# Nanobody edits against magnesium-dependent phosphatase 1

The target is magnesium-dependent phosphatase 1 from Sar: MAVPKLVVFDLDACCWYPEMYMLRRGAPFRPTADPNVLQSSGKEAVRLLGNVRNIWKELHSDERFAGTRVGVASRCDEPAWGRECLQKFMVQEGVSMWDVAEDGQLVEIYKSSKQQHFKRLSEKTGIAFEDMLFFDDDPYNIQDVSRLGVTCVETPEGVTKEAWEEGAPMVRRTGPDHRLQVRATRRRGEKKKALTAALTA

The starting nanobody, numbered sequentially along its chain, is: QVQLVESGGGLVRTGGSLRLSCAASGSSSRINAVKWYRQAPGLQREWIATIADPEFKVYASSVEGRFTGSRENEETVYLYLNNLEPEDTAVYYCEVYIKRSLEKYWGQGTQVTVSS

None of these binders has been made or tested, so all structures and effects on binding are predictions.

## Step 1: Phe56→Ile/Val58→His

The Phe56→Ile/Val58→His variant is predicted to bind worse than the starting design, which remains the baseline. In the binder's CDR2, Phe56 lies against target Pro18, Met22 and Glu44, and Val58 also meets Glu44. The variant cannot be placed reliably. Losing the broad aromatic ring may matter, but the edits cannot be separated.

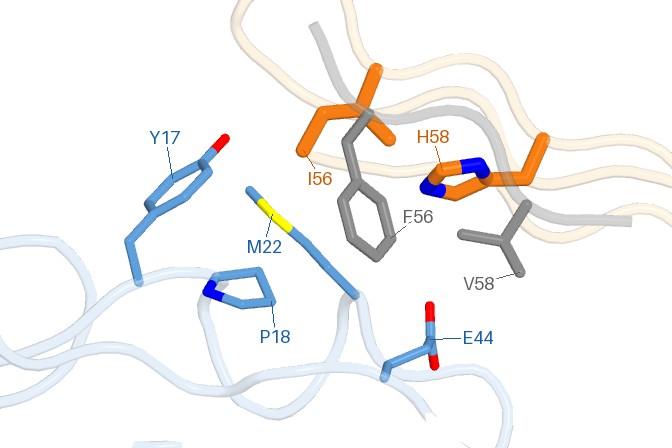
Phe56→Ile/Val58→His near target Tyr17, Pro18, Met22 and Glu44, with old side chains gray, new ones orange and target residues blue. Here and below, any dashes link polar atoms that lie close in one sampled model; the text counts only contacts that most of the models share.

## Step 2: Glu55→Leu

Glu55→Leu likely makes a better binder, and it becomes the baseline. Glu55 in CDR2 rests against Thr196 on a target helix without forming a salt bridge, while leucine only grazes target Tyr17. The contacts do not explain the gain, though shedding an unpaired charge at the interface may help.

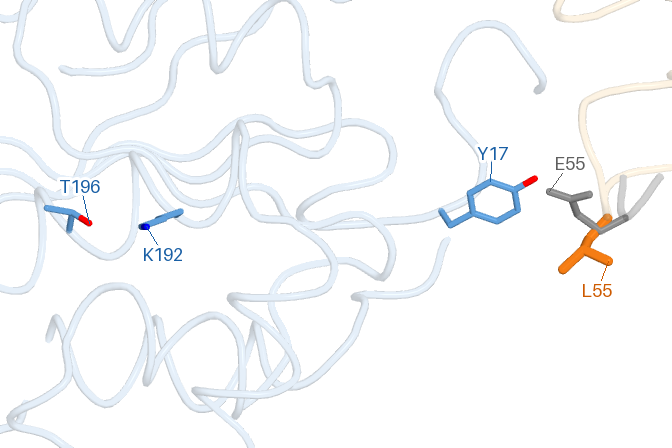
Glu55→Leu with target Tyr17, Lys192 and Thr196.

## Step 3: Tyr97→Val/Leu102→Gly

As for Tyr97→Val/Leu102→Gly, the binder ends up with far weaker predicted binding. In the baseline's CDR3, Tyr97 sits against target Tyr21 and Asp77. Leu102 meets target Arg75 and Lys111, with a backbone hydrogen bond to the latter. The variant has no dependable binding pose, plausibly because shrinking both side chains removes too much contact surface.

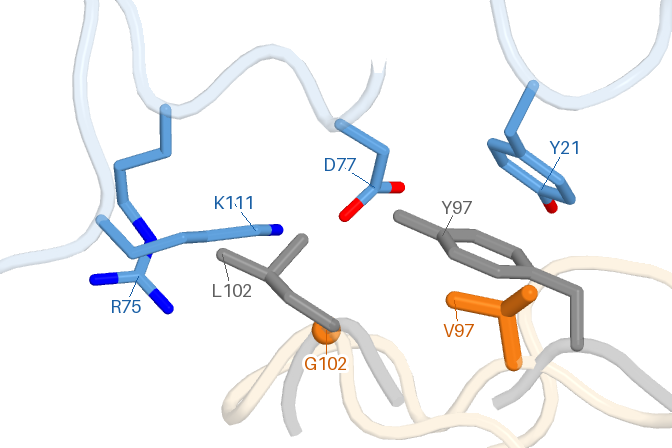
Tyr97→Val/Leu102→Gly with target Tyr21, Arg75, Asp77 and Lys111.

## Step 4: Asn32→Phe

The Asn32→Phe variant is expected to bind far worse. Asn32 in CDR1 lies against target Tyr21, and with phenylalanine there the placement of the binder becomes uncertain. The ring may be too bulky for this spot, or CDR1 may need the small polar residue to hold its shape.

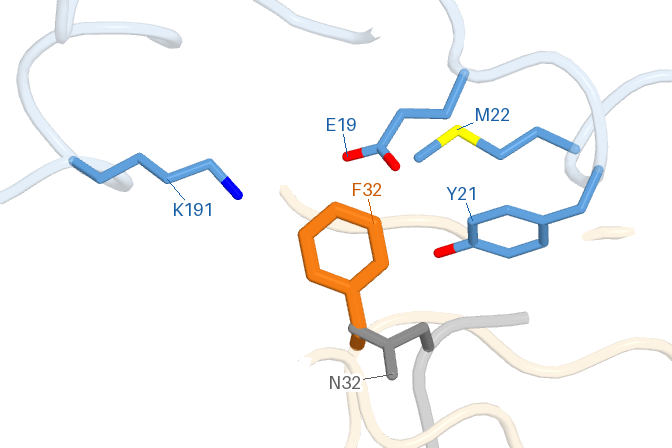
Asn32→Phe with target Glu19, Tyr21, Met22 and Lys191.

## Step 5: Asp53→Asn/Leu55→Met

Asp53→Asn/Leu55→Met is likely on par with the baseline and is not kept. In CDR2, Asp53 makes a backbone hydrogen bond to target Tyr17, and asparagine also hydrogen-bonds to that residue. Methionine gives up Leu55's faint touch on Tyr17, while binder Arg100 gains a backbone hydrogen bond to target Arg75. The charge at 53 seems dispensable, unless the edits offset each other.

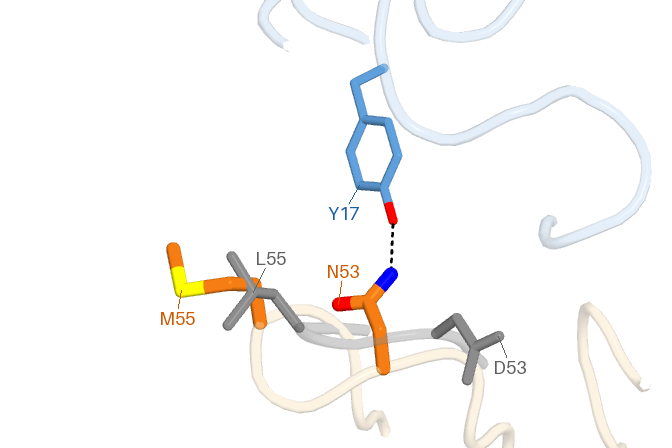
Asp53→Asn/Leu55→Met beside target Tyr17.

## Step 6: Val58→Thr/Tyr97→Phe

With Val58→Thr/Tyr97→Phe, the binder ends up binding better in the prediction, and both edits enter the baseline. Val58 only brushes target Glu44, whereas threonine, similar in shape but carrying a hydroxyl, hydrogen-bonds to it. Phe97 keeps tyrosine's contacts with target Tyr21 and Asp77, so the ring appears sufficient there. The new bond is a plausible source of the gain, but neither edit is tested alone.

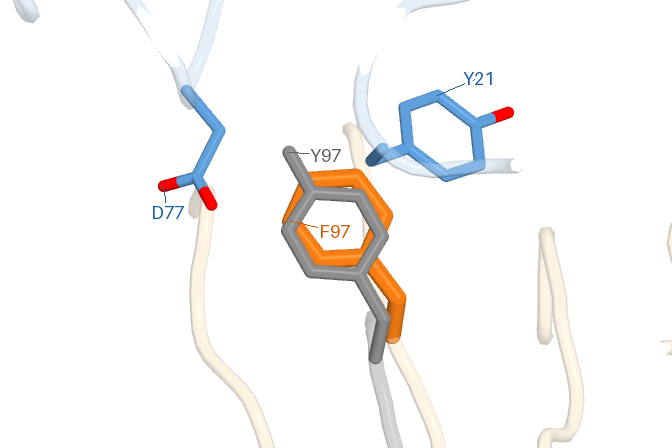
Tyr97→Phe with target Tyr21 and Asp77.

## Step 7: Asp53→Leu

The Asp53→Leu variant has weaker predicted binding. In this baseline, Asp53 lightly touches target Tyr17 and Met22, while leucine makes a backbone hydrogen bond to Tyr17. Those contacts do not account for the loss. Given the tolerance of asparagine in step 5, a small polar side chain may suit this part of CDR2 better than a hydrophobic one.

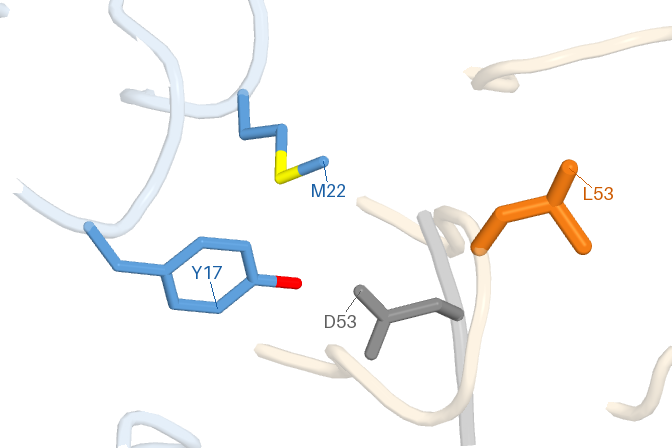
Asp53→Leu with target Tyr17 and Met22.

## Step 8: Thr58→Glu/Lys99→Ser

Thr58→Glu/Lys99→Ser likely makes a far poorer binder than the baseline. Thr58 hydrogen-bonds to target Glu44, and Lys99 in CDR3 lies along target Glu19 and Tyr21, forming a salt bridge with Glu19. No trustworthy pose emerges for the variant. Either edit could be responsible: glutamate brings a like charge toward Glu44, and serine is short and uncharged.

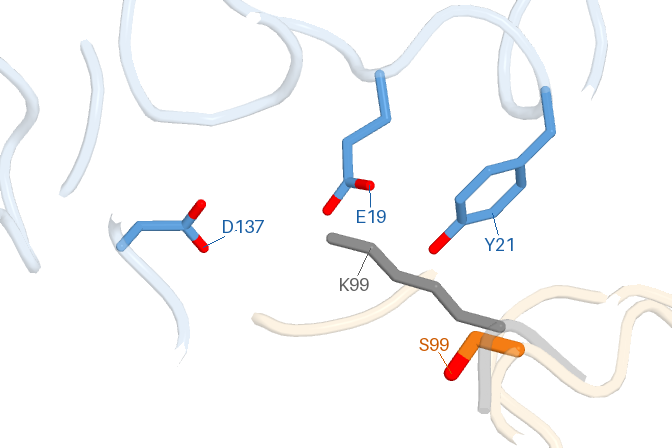
Lys99→Ser with target Glu19, Tyr21 and Asp137.

## Step 9: Lys99→Trp/Arg100→Trp

As for Lys99→Trp/Arg100→Trp, modelled binding ends up far worse. The baseline pairs Lys99 with target Glu19 and Arg100 with target Asp138, and Arg100 also contacts Tyr140 and makes a backbone hydrogen bond to Arg75.

In the variant the pose moves. Trp99 meets target Lys191, Trp100 lies over Asp138, Pro139 and Tyr140, and binder Asn32 trades packing against Tyr21 for a hydrogen bond. Aromatic surface apparently cannot replace charge pairing with these acidic residues.

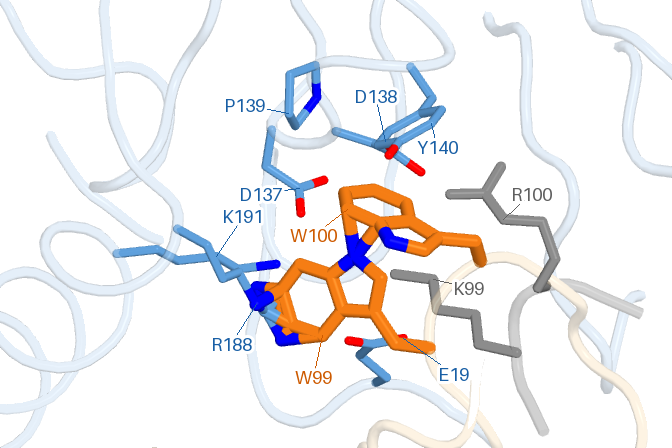
Lys99→Trp/Arg100→Trp with target Glu19, Asp138, Pro139, Tyr140 and Lys191.

## Step 10: Phe56→Leu/Thr58→Gln

The Phe56→Leu/Thr58→Gln variant is predicted to bind far worse. Leucine only skims target Tyr17, Pro18 and Met22, where Phe56 sits firmly, and glutamine loses Thr58's hydrogen bond to Glu44. Binder Lys99 also leaves Tyr21. New contacts from binder Lys35 to Met22 and from Asp53's backbone to Tyr17 do not seem to make up for the looser fit.

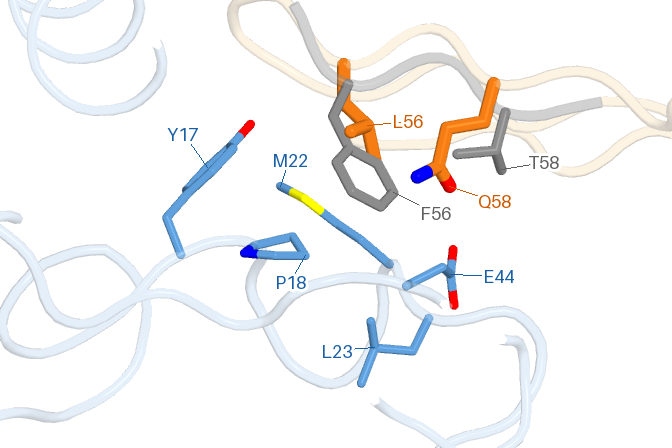
Phe56→Leu/Thr58→Gln with target Tyr17, Pro18, Met22 and Glu44.

## Step 11: Phe97→Ile/Lys99→Tyr

Phe97→Ile/Lys99→Tyr is likely a much poorer binder than the baseline. Isoleucine keeps Phe97's contact with target Tyr21 but loses Asp77. Tyr99 meets target Tyr140 in place of Glu19 and Tyr21, so the salt bridge disappears.

Binder Asn32 and Arg100 gain hydrogen bonds to Tyr21 and Asn141 respectively, but binder Arg30 approaches the like charge of target Arg188. Losing the Glu19 pairing is a theme shared with steps 8 and 9, though it is never isolated.

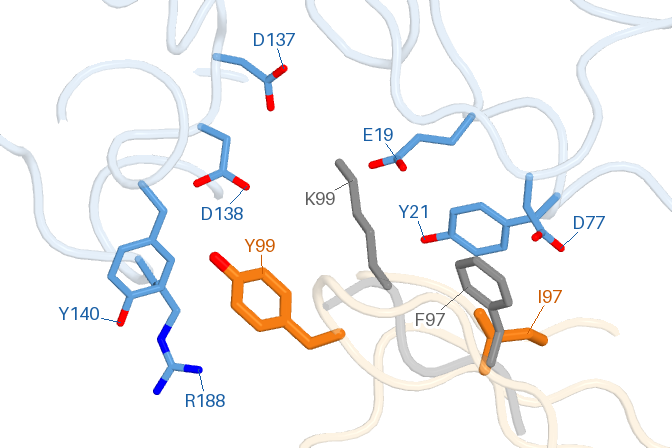
Phe97→Ile/Lys99→Tyr with target Glu19, Tyr21, Asp77 and Tyr140.

## Step 12: Thr50→Met/Arg100→Asp

With Thr50→Met/Arg100→Asp, the binder ends up far weaker by prediction. Thr50 in CDR2 makes slight contact with target Met22, and Arg100 engages target Arg75, Asp138 and Tyr140. The variant's position on the target is unresolved. Aspartate could turn the attraction to Asp138 into repulsion, and methionine could crowd its neighbours.

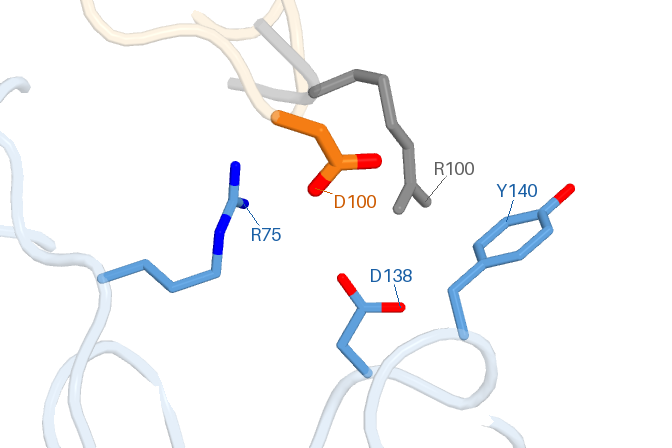
Arg100→Asp with target Arg75, Asp138 and Tyr140, the variant laid onto the baseline's pose.

## Step 13: Lys57→Ile/Ser101→Leu

The Lys57→Ile/Ser101→Leu variant is expected to bind better and becomes the baseline. Neither position, 57 in CDR2 or 101 in CDR3, holds a consistent target contact before or after. Elsewhere, binder Leu55 gains contact with target Leu195 and Phe56 with Glu44, while Arg100 leaves Tyr140. The benefit may be indirect, through how the loops sit, and cannot be assigned to either edit.

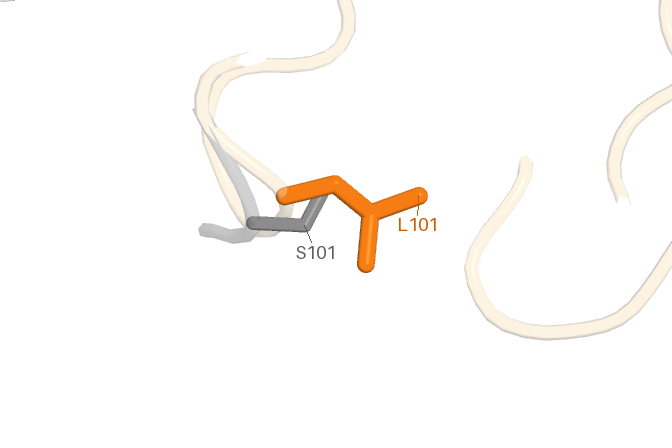
Ser101→Leu, with no target residue near enough to be drawn.

## Step 14: Thr50→His/Leu102→Val

Thr50→His/Leu102→Val likely makes a poorer binder than the baseline. Histidine goes beyond Thr50's light touch on target Met22, contacting Met22 and Leu23 and hydrogen-bonding to the Tyr21 backbone. Val102 keeps leucine's contacts with target Arg75 and Lys111 and adds Asp77, and binder Arg100 regains Arg75 and Tyr140.

However, binder Lys35 loses its hydrogen bonds to the backbone of Tyr21 and Leu23, and Leu55 loses Leu195. Histidine may displace Lys35, in which case the new contacts come at the cost of more useful ones.

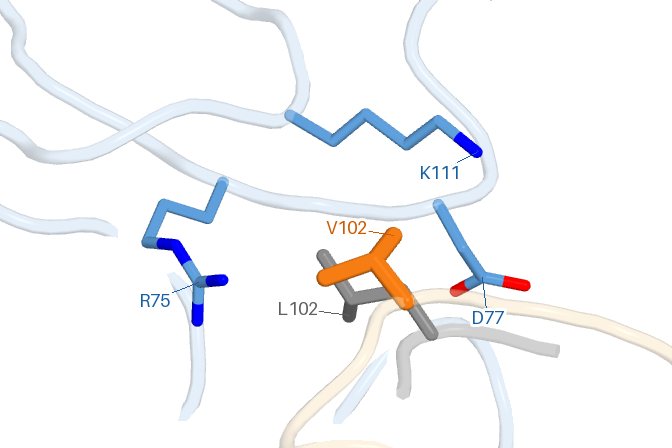
Leu102→Val with target Arg75, Asp77 and Lys111.

## Step 15: Phe56→Leu

As for Phe56→Leu alone, predicted binding ends up far worse. Phe56 spans target Tyr17, Pro18, Met22 and Glu44. Leucine keeps only Met22 among these and picks up Leu199, and binder Asp53 loses its hydrogen bond to Tyr17. Hydrophobicity alone seems insufficient: this surface appears to need a broad, flat ring, which also fits steps 1 and 10.

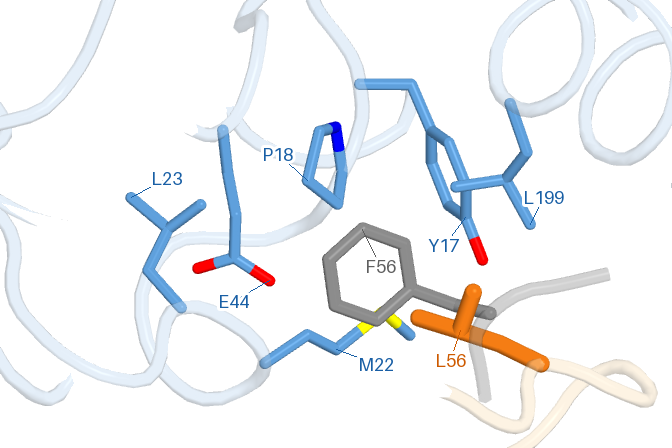
Phe56→Leu with target Tyr17, Pro18, Met22, Glu44 and Leu199.

## Step 16: Phe56→Leu/Leu101→Ile

The Phe56→Leu/Leu101→Ile variant is computed to bind far worse than the baseline. Leu56 again meets just Met22 and Leu199 on the target, and Ile101, like leucine, has no lasting target contact. Binder Asp53 loses its bond to Tyr17, and Leu55 loses Leu195. Step 15 shows that the edit at 56 is enough for a large drop, and isoleucine does not rescue it.

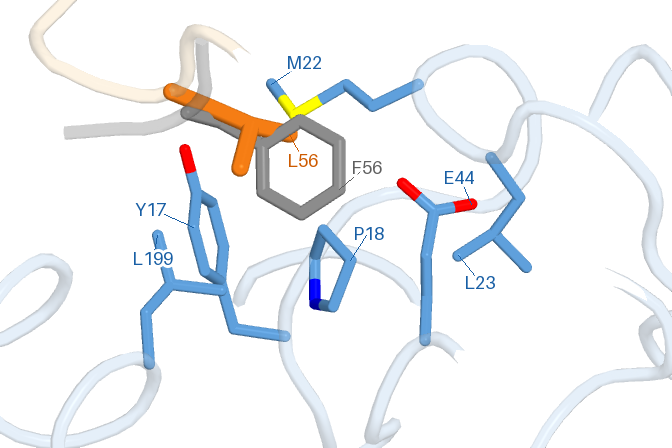
Phe56→Leu in the double variant, with target Tyr17, Pro18, Met22, Glu44 and Leu199.

## Step 17: Phe97→Trp

Phe97→Trp likely makes a far poorer binder. Tryptophan contacts target Tyr21 and Asp77 just as phenylalanine does, so the visible changes lie elsewhere. Binder Leu55 loses Leu195, Asp53's hydrogen bond to Tyr17 switches to a backbone one, Pro54 meets Tyr17, and Lys104 pairs with Asp77. These changes do not clearly explain so large a loss, but the bigger ring may disturb how the binder seats.

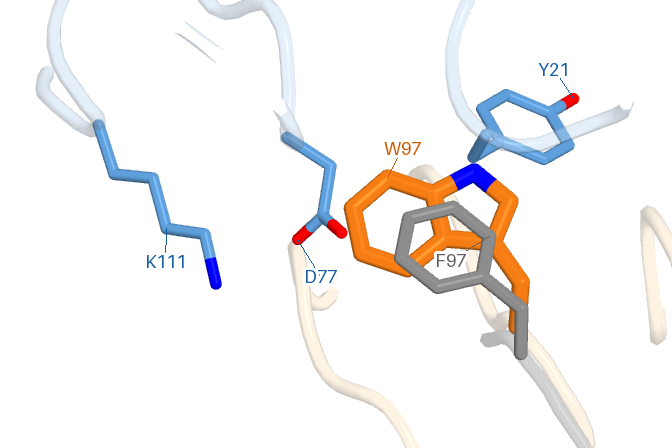
Phe97→Trp with target Tyr21, Asp77 and Lys111.

## Step 18: Leu102→Lys

With Leu102→Lys, the binder ends up with weaker modelled binding. Leu102 lies against target Arg75 and Lys111, whereas lysine keeps only Lys111. Binder Lys35 gains contact with Arg24 and Lys99 with Asp77, without making up the difference. A positive charge is probably unwelcome beside these basic residues, whose long aliphatic stems can accommodate leucine.

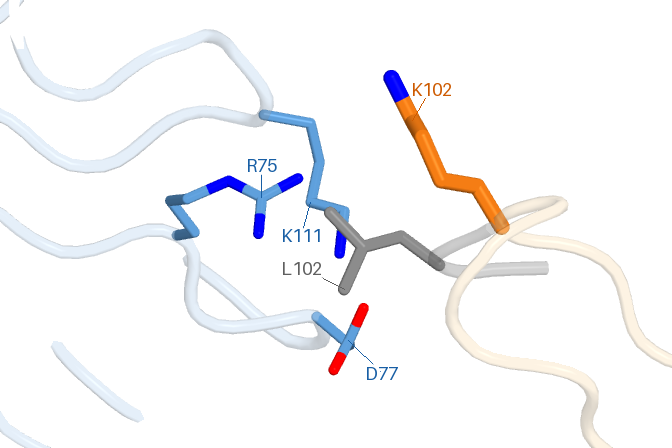
Leu102→Lys with target Arg75, Asp77 and Lys111.

## The final design

The best design is the baseline from step 13, carrying Glu55→Leu/Lys57→Ile/Val58→Thr/Tyr97→Phe/Ser101→Leu. It is predicted to bind far better than the start, with moderate confidence in the modelled interface.

Its sequence is: QVQLVESGGGLVRTGGSLRLSCAASGSSSRINAVKWYRQAPGLQREWIATIADPLFITYASSVEGRFTGSRENEETVYLYLNNLEPEDTAVYYCEVFIKRLLEKYWGQGTQVTVSS

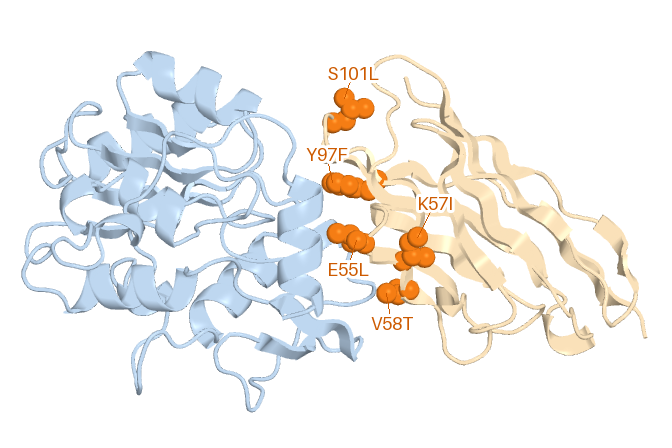
The whole final complex, with the target pale blue, the binder pale orange and side chains that differ from the start as orange spheres.

## What this target wants from a binder

The predictions favor a binder that grips the target from Tyr17 to Arg24, with phenylalanines at binder positions 56 and 97. Phe56 covers Tyr17, Pro18, Met22 and Glu44, and Phe97 meets Tyr21 and Asp77, where tyrosine also serves. Around them, binder Asn32 and Ala33 lie against Tyr21, Ala52 against Met22 and Trp47 against Arg24, while Lys35 hydrogen-bonds to the backbone of Tyr21 and Leu23.

The favored polar residues are a small one at 53 for target Tyr17, threonine at 58 for Glu44 and lysine at 99 for Glu19, though the evidence for the last two comes from paired edits. Binder Glu103 and Lys104 add salt bridges to Lys111 and Glu78. Arg100 is prudent to keep, although it has no listed contact in the final model.

Leucine is favored at 55, where it ends up against the helix bearing Leu195, Thr196 and Leu199, and at 102 beside Arg75 and Lys111. Ile57 and Leu101 appear to help indirectly, and are supported only as a pair.

The predictions argue most clearly against leucine at 56, tryptophan at 97 and phenylalanine at 32, and also against leucine at 53 and lysine at 102. With less certainty, they discourage enlarging 50 or 58, shrinking 97, and removing the positive charges at 99 and 100.